The starting design is a 118-residue nanobody directed at a large polyvalent protein associated domain-containing protein from an Oscillospiraceae bacterium.

Target: MISFQTITELFSSDLEGRFCVEIQFLLKGSPRYQSCWMGKMPDREDKEKEVYWYGLVPDGSEAYDYDNFRDFSTAPVFAGESLREIWGNITLVSINGCDPKEYLPR

Starting nanobody: QVQLVESGGGLVQPGGSLRLSCVDSRSFLMRMDLNWYRQAPGKERELVAALLFFTGEKYADSVKGRFTISRDNAKNTVYLQMRDLKPEDTAVYYCNLIDIKTREATPWGQGTQVTVSS

The two are predicted to dock like this:
Amino acid sequence: MISFQTITELFSSDLEGRFCVEIQFLLKGSPRYQSCWMGKMPDREDKEKEVYWYGLVPDGSEAYDYDNFRDFSTAPVFAGESLREIWGNITLVSINGCDPKEYLPR
Amino acid sequence: QVQLVESGGGLVQPGGSLRLSCVDSRSFLMRMDLNWYRQAPGKERELVAALLFFTGEKYADSVKGRFTISRDNAKNTVYLQMRDLKPEDTAVYYCNLIDIKTREATPWGQGTQVTVSS
Repeated sequence: MISFQTITELFSSDLEGRFCVEIQFLLKGSPRYQSCWMGKMPDREDKEKEVYWYGLVPDGSEAYDYDNFRDFSTAPVFAGESLREIWGNITLVSINGCDPKEYLPR
Repeated sequence: QVQLVESGGGLVQPGGSLRLSCVDSRSFLMRMDLNWYRQAPGKERELVAALLFFTGEKYADSVKGRFTISRDNAKNTVYLQMRDLKPEDTAVYYCNLIDIKTREATPWGQGTQVTVSS
């Protein structure tokens, strides 16, 4: 299981000027949250700013943007709970197109 | 302003192959539905292929099995691999990207001409 600290460090990475994170995940025991995405990308209008985002359901009705990690990680978007609060129930499917195990400590 | 640049078109014989490319000038494809359209003379622009963020690949019946959409996030490029080309595939090909949250689409680019003739 990748720790919340490891994910925090991933979101703070600034390699090769890309500033991008794209993570596919699901919430165990939740029929609604089985195909979720989150990430970090440059703001489309101001490339010097970053957007932290969720896309929690395929129809796009639960999509949220934040301008910093603290607000992103503490926002109550999982039926009143935050990413930080529910981390123990999250299953990661991919990180930047790769198996999440590639991001475990060596 | 965002400006997509399509390339890779050309003149090709029936049965040939081409790979089209579409590059976002601001260099990111994150959180987008990715689409290829084409427009033949005197016809309306039609969807050819899409890579939908949540659900994956979608193709028009006329190209299914012959065309493949893909992307390369490191190069901020969307591809349309076209195989077994037919004269009916002759058109100007355009891409656009649609943000899954806002549903705003990128403006149309200049397109890239594909001409299939012997």

All structures and outcomes here are computed by a structural model and have not been verified by measurement. Residues are numbered sequentially along each chain, not by an antibody scheme.

The binder's CDR1 lies across the target's strands. Its M30 rests on target C20, V21, E22 and M41 and makes a backbone hydrogen bond to target R44, against which binder F28 and M32 also pack. Binder R31 lies on target M41 and W53 and forms a salt bridge with D65, despite sitting near the like charge of R44.

In CDR2, F53 contacts target W37 and W53, while F54 covers target W37, G55, V57 and P58. In CDR3, D99 pairs with target R44, and K101 runs along target A63, Y64 and D65, pairing with the last. Framework R71 adds a salt bridge to target E22. Each mutant is built on the current lead, the best design so far, and compared with it.

## Mutant 1

Q: How would R26->W/M30->Y/D99->V change the binder's predicted engagement with the target?

A: It weakens engagement greatly, and the starting design stays. The model cannot place this mutant reliably, so its new contacts are unknown. Binder R26 only grazed the target, but valine cannot keep D99's salt bridge to target R44, and a rigid tyrosine may fit poorly where M30 lay. No single replacement can be blamed.

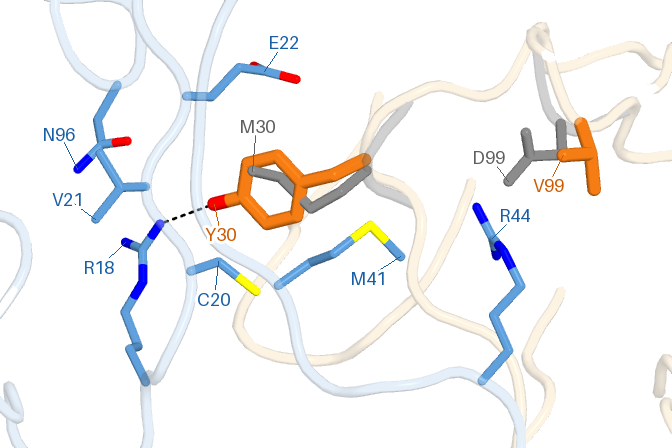
M30->Y and D99->V near target C20, E22, M41 and R44, with old side chains gray, new ones orange and target residues blue. Each close-up shows one of several predicted models, with close polar atoms joined by dashes; the text follows the consensus of the predictions, so the two can differ.

## Mutant 2

Q: Is predicted binding preserved, improved, or reduced following M32->Y?

A: Reduced, so the lead is unchanged. The CDR1 tyrosine packs on target R44 as methionine did and adds a hydrogen bond. However, binder F28 shifts from R44 to target C20, and binder K101 stops packing on target Y64 and D65. In this setting, the new bond seems not to pay for the rearrangement.

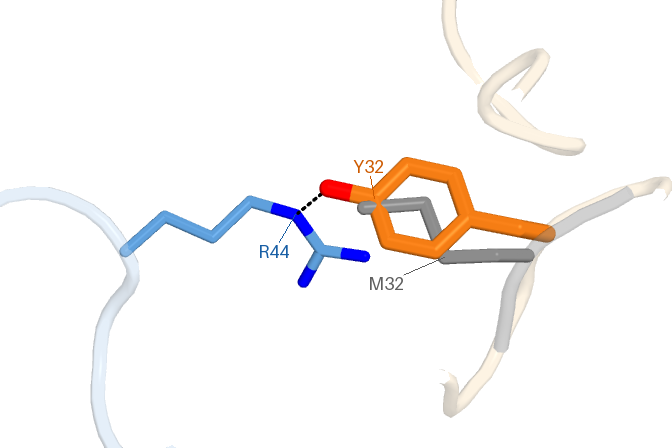
M32->Y beside target R44.

## Mutant 3

Q: Is the F53->M variant predicted to retain less affinity than the current lead?

A: No, it holds much more and becomes the lead. This CDR2 position gives up target W53, keeps W37, and gains packing on E22 and a backbone hydrogen bond to W37. Binder R31 also gains a backbone hydrogen bond to target E22, and binder F54 reaches target S35. Flexible methionine probably lets both loops settle where the rigid ring did not.

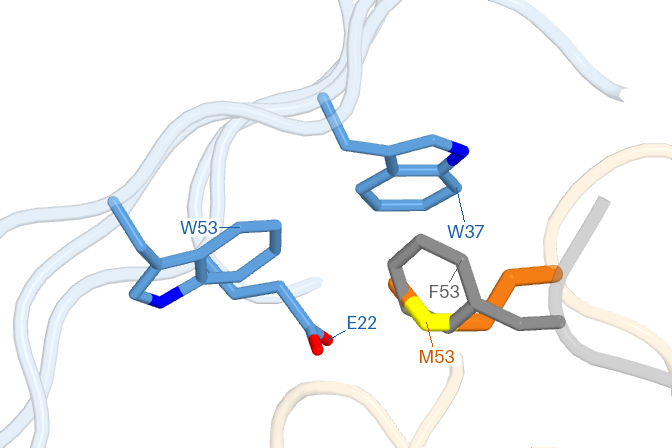
F53->M among target E22, W37 and W53.

## Mutant 4

Q: After R26->N, does predicted binding go down?

A: No, it stays about level, and the lead keeps R26. The CDR1 arginine only brushes target K47, while asparagine makes a backbone hydrogen bond to it. A bond at this edge of the site is probably too exposed to water to add much.

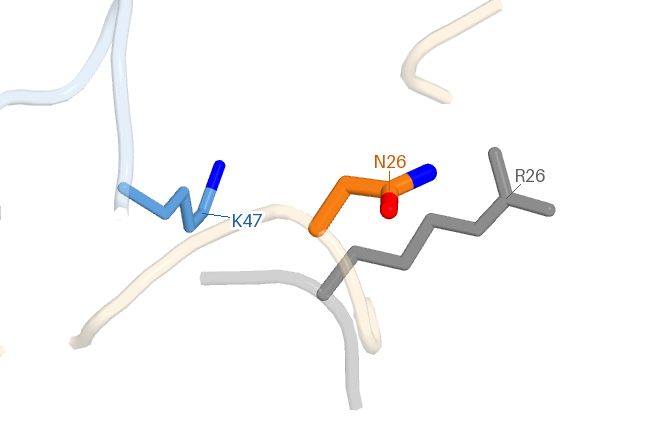
R26->N beside target K47.

## Mutant 5

Q: Should I expect R26->K/R31->K/F54->V to leave binding intact, or change it?

A: Expect a large change for the worse, so the lead stands. No dependable binding arrangement emerges. Lysine keeps the charge at binder positions 26 and 31, but lacks the flat, branched tip with which R31 may bridge target W53 and D65. Valine is also much smaller than F54, which covered the patch around target W37. Either loss could matter.

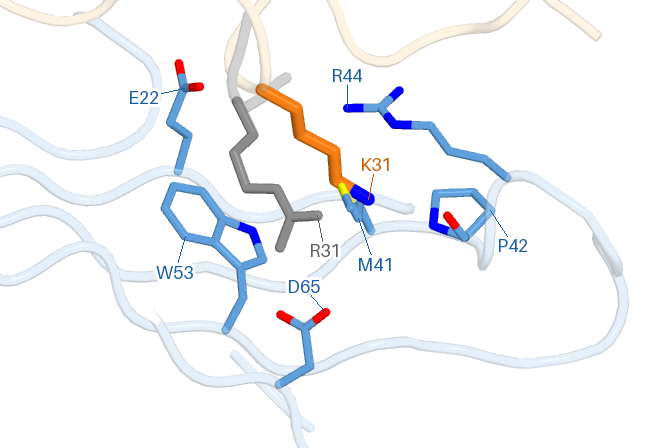
R31->K, laid onto the earlier design's pose, near target E22, M41, W53 and D65.

## Mutant 6

Q: How would R103->K change the binder's modelled engagement with the target?

A: It leaves engagement essentially unchanged and is not kept. This CDR3 arginine has no lasting contact with the target, and lysine only skims target D59 and G60. The swap keeps the charge at a position that appears to contribute little.

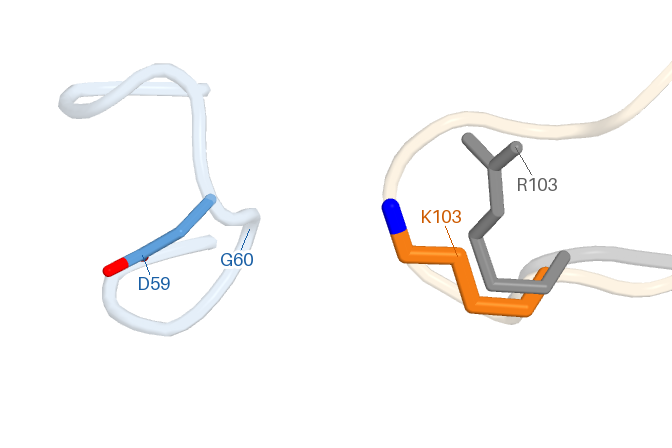
R103->K near target D59 and G60.

## Mutant 7

Q: Is predicted binding preserved, improved, or reduced following M30->I/M32->Y/L34->K?

A: Improved, and all three CDR1 replacements join F53->M in the lead. Binder I30 trades target V21 for W53, while keeping C20, E22, M41 and the backbone hydrogen bond to R44. Binder Y32 packs on target R44 and hydrogen-bonds to it, and framework N73 gains a hydrogen bond to target E22. Position 34 makes no steady contact as either residue.

M32->Y alone was unfavorable in the starting design, so its value may depend on its neighbors. The gain cannot be assigned to any one replacement.

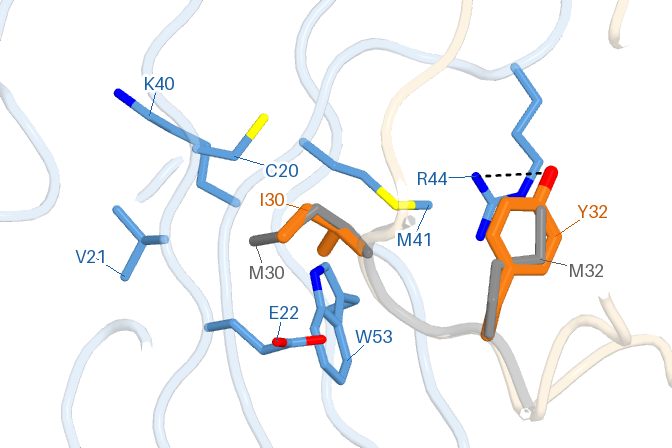
M30->I and M32->Y among target C20, E22, M41, R44 and W53.

## Mutant 8

Q: Is the F28->Y/I30->P/K58->T variant predicted to retain less affinity than the current lead?

A: Yes, far less, and it is set aside. Binder Y28 keeps target P42 but leaves C20, and CDR2 position 58 stays out of steady contact. Binder P30 loses target M41, W53 and the backbone bond to R44. The bond from binder R31 to target E22 and the salt bridge from binder D99 to target R44 also go. Proline's constrained backbone may distort CDR1.

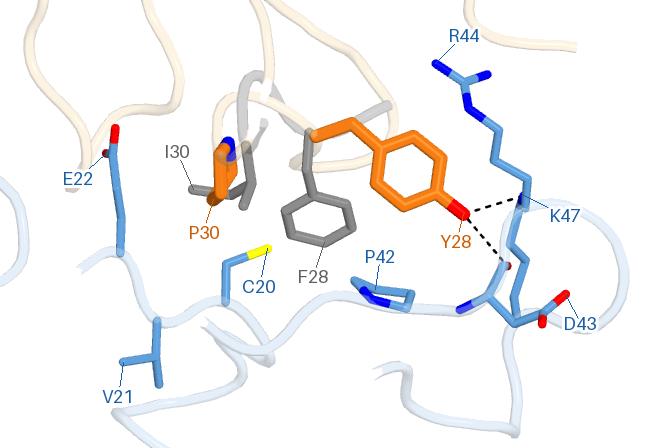
I30->P and F28->Y near target C20, E22, P42 and R44.

## Mutant 9

Q: After F28->Y alone, does predicted binding go down?

A: No, it stays about level, and the lead keeps F28. Tyrosine rests on target C20 and P42 just as phenylalanine does, although binder N73 loses its hydrogen bond to target E22. The hydroxyl seems tolerated, which points to I30->P, K58->T or the combination as the trouble in the previous mutant.

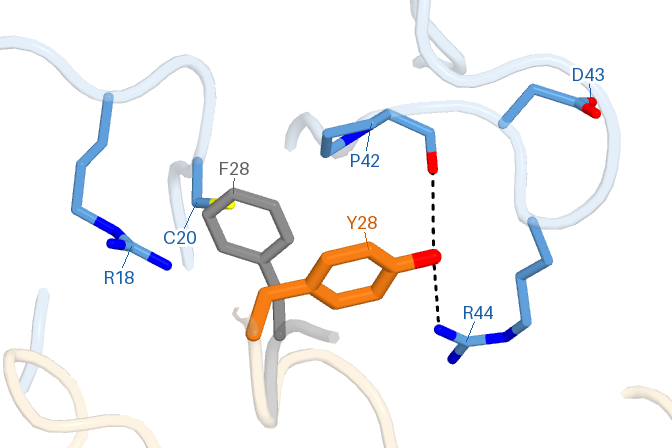
F28->Y beside target C20 and P42.

## Mutant 10

Q: Should I expect F28->L/R31->L/I100->V to leave binding intact, or change it?

A: Expect it to become much worse, so nothing is carried forward. The model finds no convincing fit. Binder F28 rested on target C20 and P42, and CDR3's I100 only grazed target W53 and G60; both positions stay hydrophobic. The likeliest cost is at binder position 31, where leucine cannot pair with target D65, though this mutant does not isolate it.

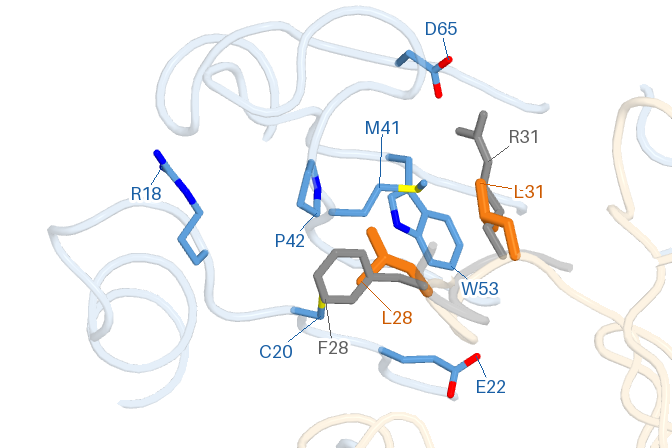
R31->L and F28->L near target C20, M41, P42, W53 and D65.

## Mutant 11

Q: How would R26->F/I30->W/I100->M change the binder's predicted engagement with the target?

A: It weakens engagement sharply, and the lead holds. Binder F26 now packs on target K47, and binder M100 on target W53 and G55. But W30 moves toward target V21 and N96, losing M41, W53 and the backbone bond to R44. Binder F28 leaves target C20 and P42 for R44, and binder R31 loses its bond to target E22. The bulky tryptophan may displace CDR1 at a cost that the added packing cannot cover.

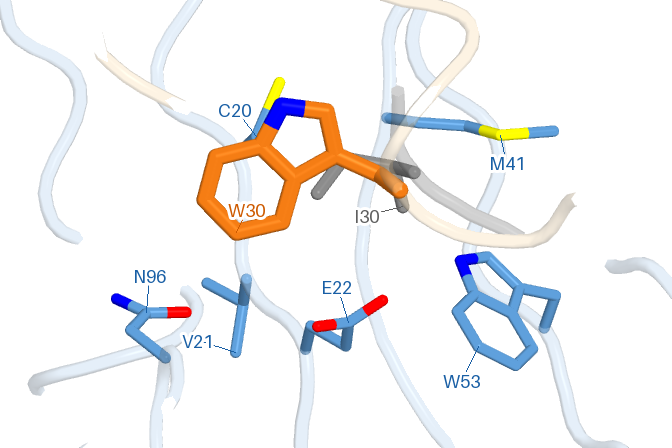
I30->W among target C20, V21, E22, M41, W53 and N96.

## Mutant 12

Q: Is predicted binding preserved, improved, or reduced following F54->T?

A: Greatly reduced, so F54 stays. Threonine keeps the backbone hydrogen bond to target S35 and still touches P58, but no longer packs on S35, W37, G55 or V57. This single replacement suggests that the largely nonpolar patch needs a broad side chain, which fits the earlier mutant carrying valine here.

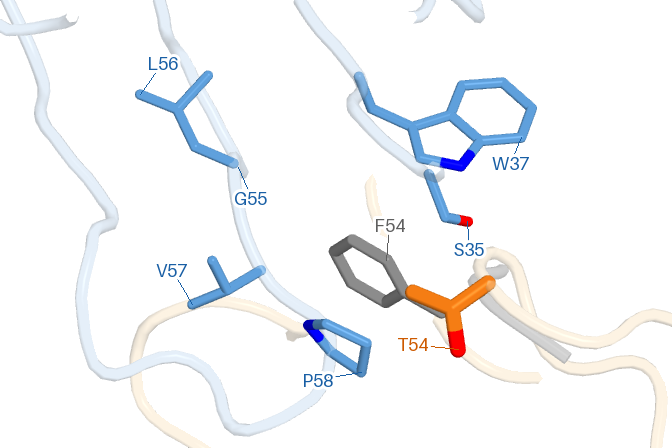
F54->T against target S35, W37, G55, V57 and P58.

## Mutant 13

Q: Is the R31->W variant predicted to retain less affinity than the current lead?

A: Yes, much less, and R31 is retained. The model cannot settle on a position for the binder. Tryptophan offers plenty of surface for target M41 and W53, but has neither arginine's slender reach nor its charge for target D65. Bulk alone apparently cannot do this job.

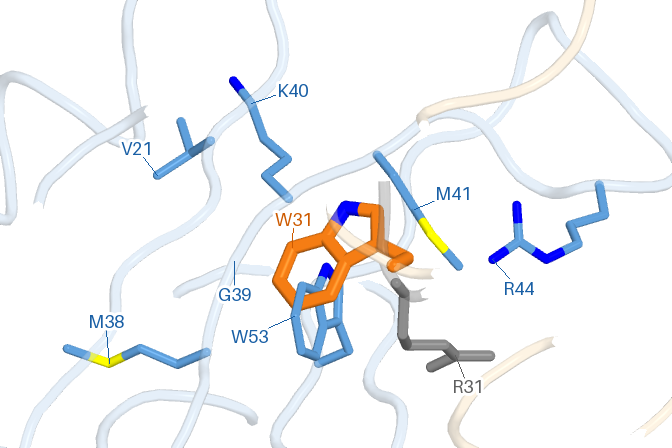
R31->W, laid onto the earlier design's pose, near target M41, R44 and W53.

## Mutant 14

Q: After Y32->E/I100->V/K101->L, does predicted binding go down?

A: Yes, steeply, and the lead is unchanged. Binder E32 gains a salt bridge to target R44, while V100 has no steady contact. Binder L101 packs on target W53 and A63 but gives up the salt bridge to D65.

Elsewhere, binder M53 gains target W53 as binder I30 loses it, and the hydrogen bonds from M53 to target W37 and from N73 to target E22 disappear. The new salt bridge seems unable to offset these combined losses.

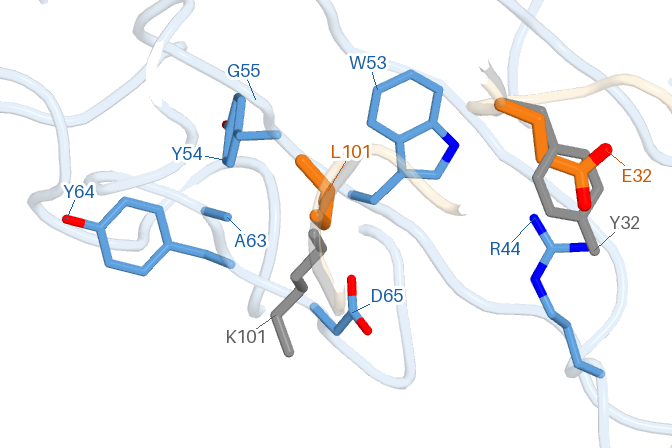
K101->L and Y32->E near target R44, W53, A63 and D65.

## Mutant 15

Q: Should I expect I30->K/Y32->L/I100->L to leave binding intact, or change it?

A: Expect a large turn for the worse, so these are dropped. Binder K30 keeps target C20 and E22 but loses M41, W53 and the backbone bond to R44. Binder L32 hardly reaches target R44, L100 only brushes target G55 and A63, and N73 loses its bond to target E22. A charge on a partly nonpolar surface and a looser hold on R44 may both contribute.

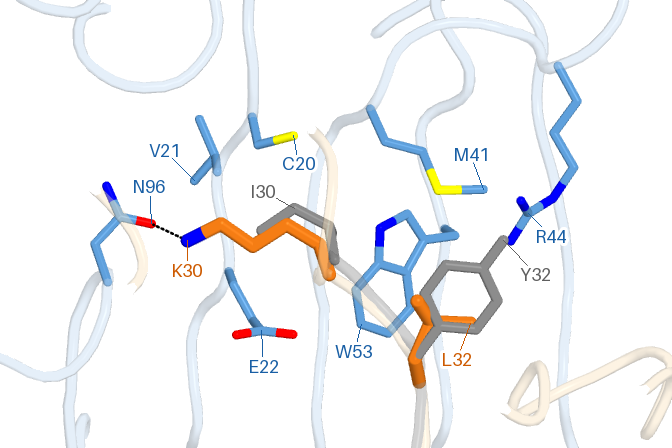
I30->K and Y32->L near target C20, E22, M41, R44 and W53.

## Mutant 16

Q: How would R31->D change the binder's modelled engagement with the target?

A: It weakens engagement severely, and the lead stays. No credible complex is predicted. An acid might seem to suit nearby target R44, but aspartate would bring a like charge toward target D65 and is probably too short to cover M41 and W53. Arginine's contacts appear well worth its closeness to R44.

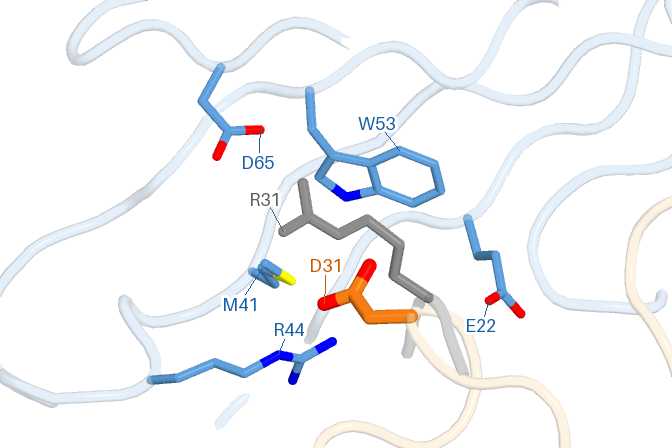
R31->D, laid onto the earlier design's pose, near target M41, R44, W53 and D65.

## Mutant 17

Q: Is predicted binding preserved, improved, or reduced following R31->Y/D99->S/I100->H?

A: Strongly reduced, and none is kept. The binder's placement is too uncertain to read contacts from it. Tyrosine and serine remove the charges that paired with target D65 and R44, while histidine replaces a residue that scarcely touched the target. The lost salt bridges are a plausible cause, though their shares are unknown.

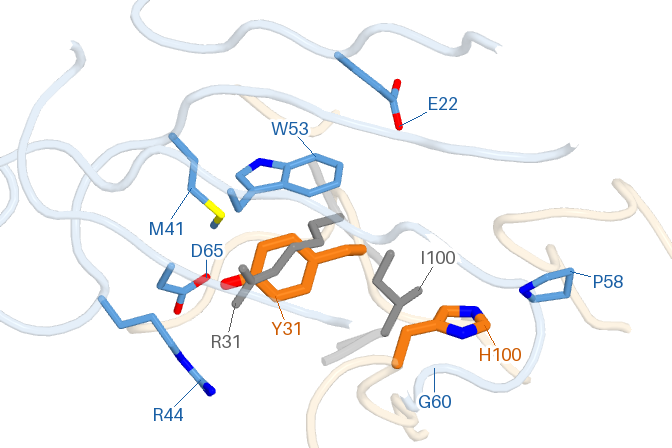
R31->Y and I100->H near target M41, W53, G60 and D65.

## Mutant 18

Q: Is the L29->R/R31->K/K101->N variant predicted to retain less affinity than the current lead?

A: Yes, far less, and the lead stands. Again the model offers no trustworthy arrangement. CDR1's L29 only grazed target E22, but both binder partners of target D65 are altered: R31 becomes lysine and K101 loses its charge. Positive charge alone may not suffice at position 31, although lysine appears there only alongside other replacements.

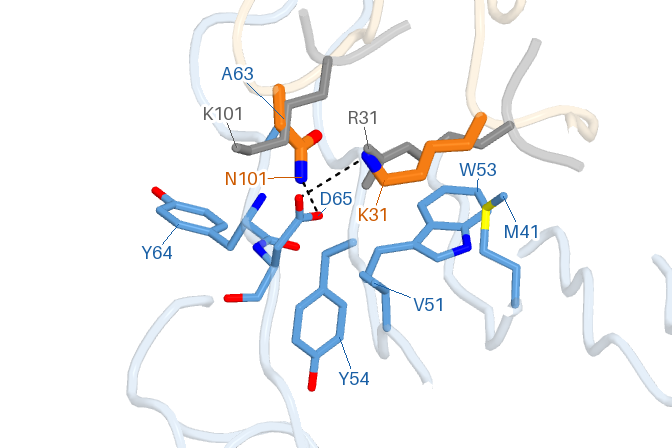
R31->K and K101->N near target M41, W53, A63 and D65.

## Mutant 19

Q: After F28->D, does predicted binding go down?

A: No, it stays roughly level, and the lead keeps F28. Aspartate still touches target C20 and exchanges packing on P42 for a salt bridge with R44. The two interactions seem to be of similar worth, so this binder position does not need a ring.

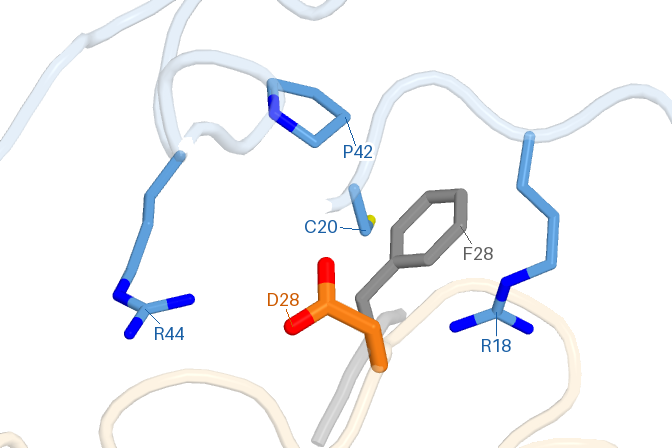
F28->D near target C20, P42 and R44.

## The best design and what the target favors

The best design is mutant 7, carrying M30->I/M32->Y/L34->K/F53->M. It is predicted to bind far better than the start, with moderate confidence in the modelled interface.

Final nanobody: QVQLVESGGGLVQPGGSLRLSCVDSRSFLIRYDKNWYRQAPGKERELVAALLMFTGEKYADSVKGRFTISRDNAKNTVYLQMRDLKPEDTAVYYCNLIDIKTREATPWGQGTQVTVSS

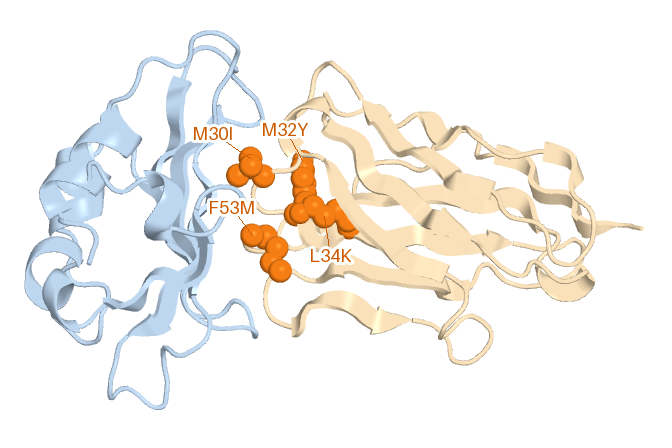
The whole final complex, with the target pale blue, the binder pale orange and the side chains that differ from the start as orange spheres.

The predictions favor arginine at binder position 31, lying across target M41 and W53 and pairing with D65. Every mutant that replaces it fares far worse. In CDR2, they favor a broad hydrophobic ring at 54 over target W37, G55, V57 and P58, and flexible methionine over phenylalanine at 53.

Position 30 appears to suit a medium-sized hydrophobic residue, such as isoleucine or methionine, that preserves the backbone bond to target R44. Tyrosine at 32 holds R44 too, but is favored only in company with the other retained replacements. Binder D99 and K101 supply matching charges for target R44 and D65, and seem worth keeping, though neither is changed alone. Positions 26, 28 and 103 tolerate the single replacements tried, without gain.

The predictions argue against replacing R31 or shrinking F54 and, less directly, against aromatics, proline or lysine at 30 and against removing those CDR3 charges. They give little reward for a new contact at the edge of the site, least of all when the central contacts are disturbed.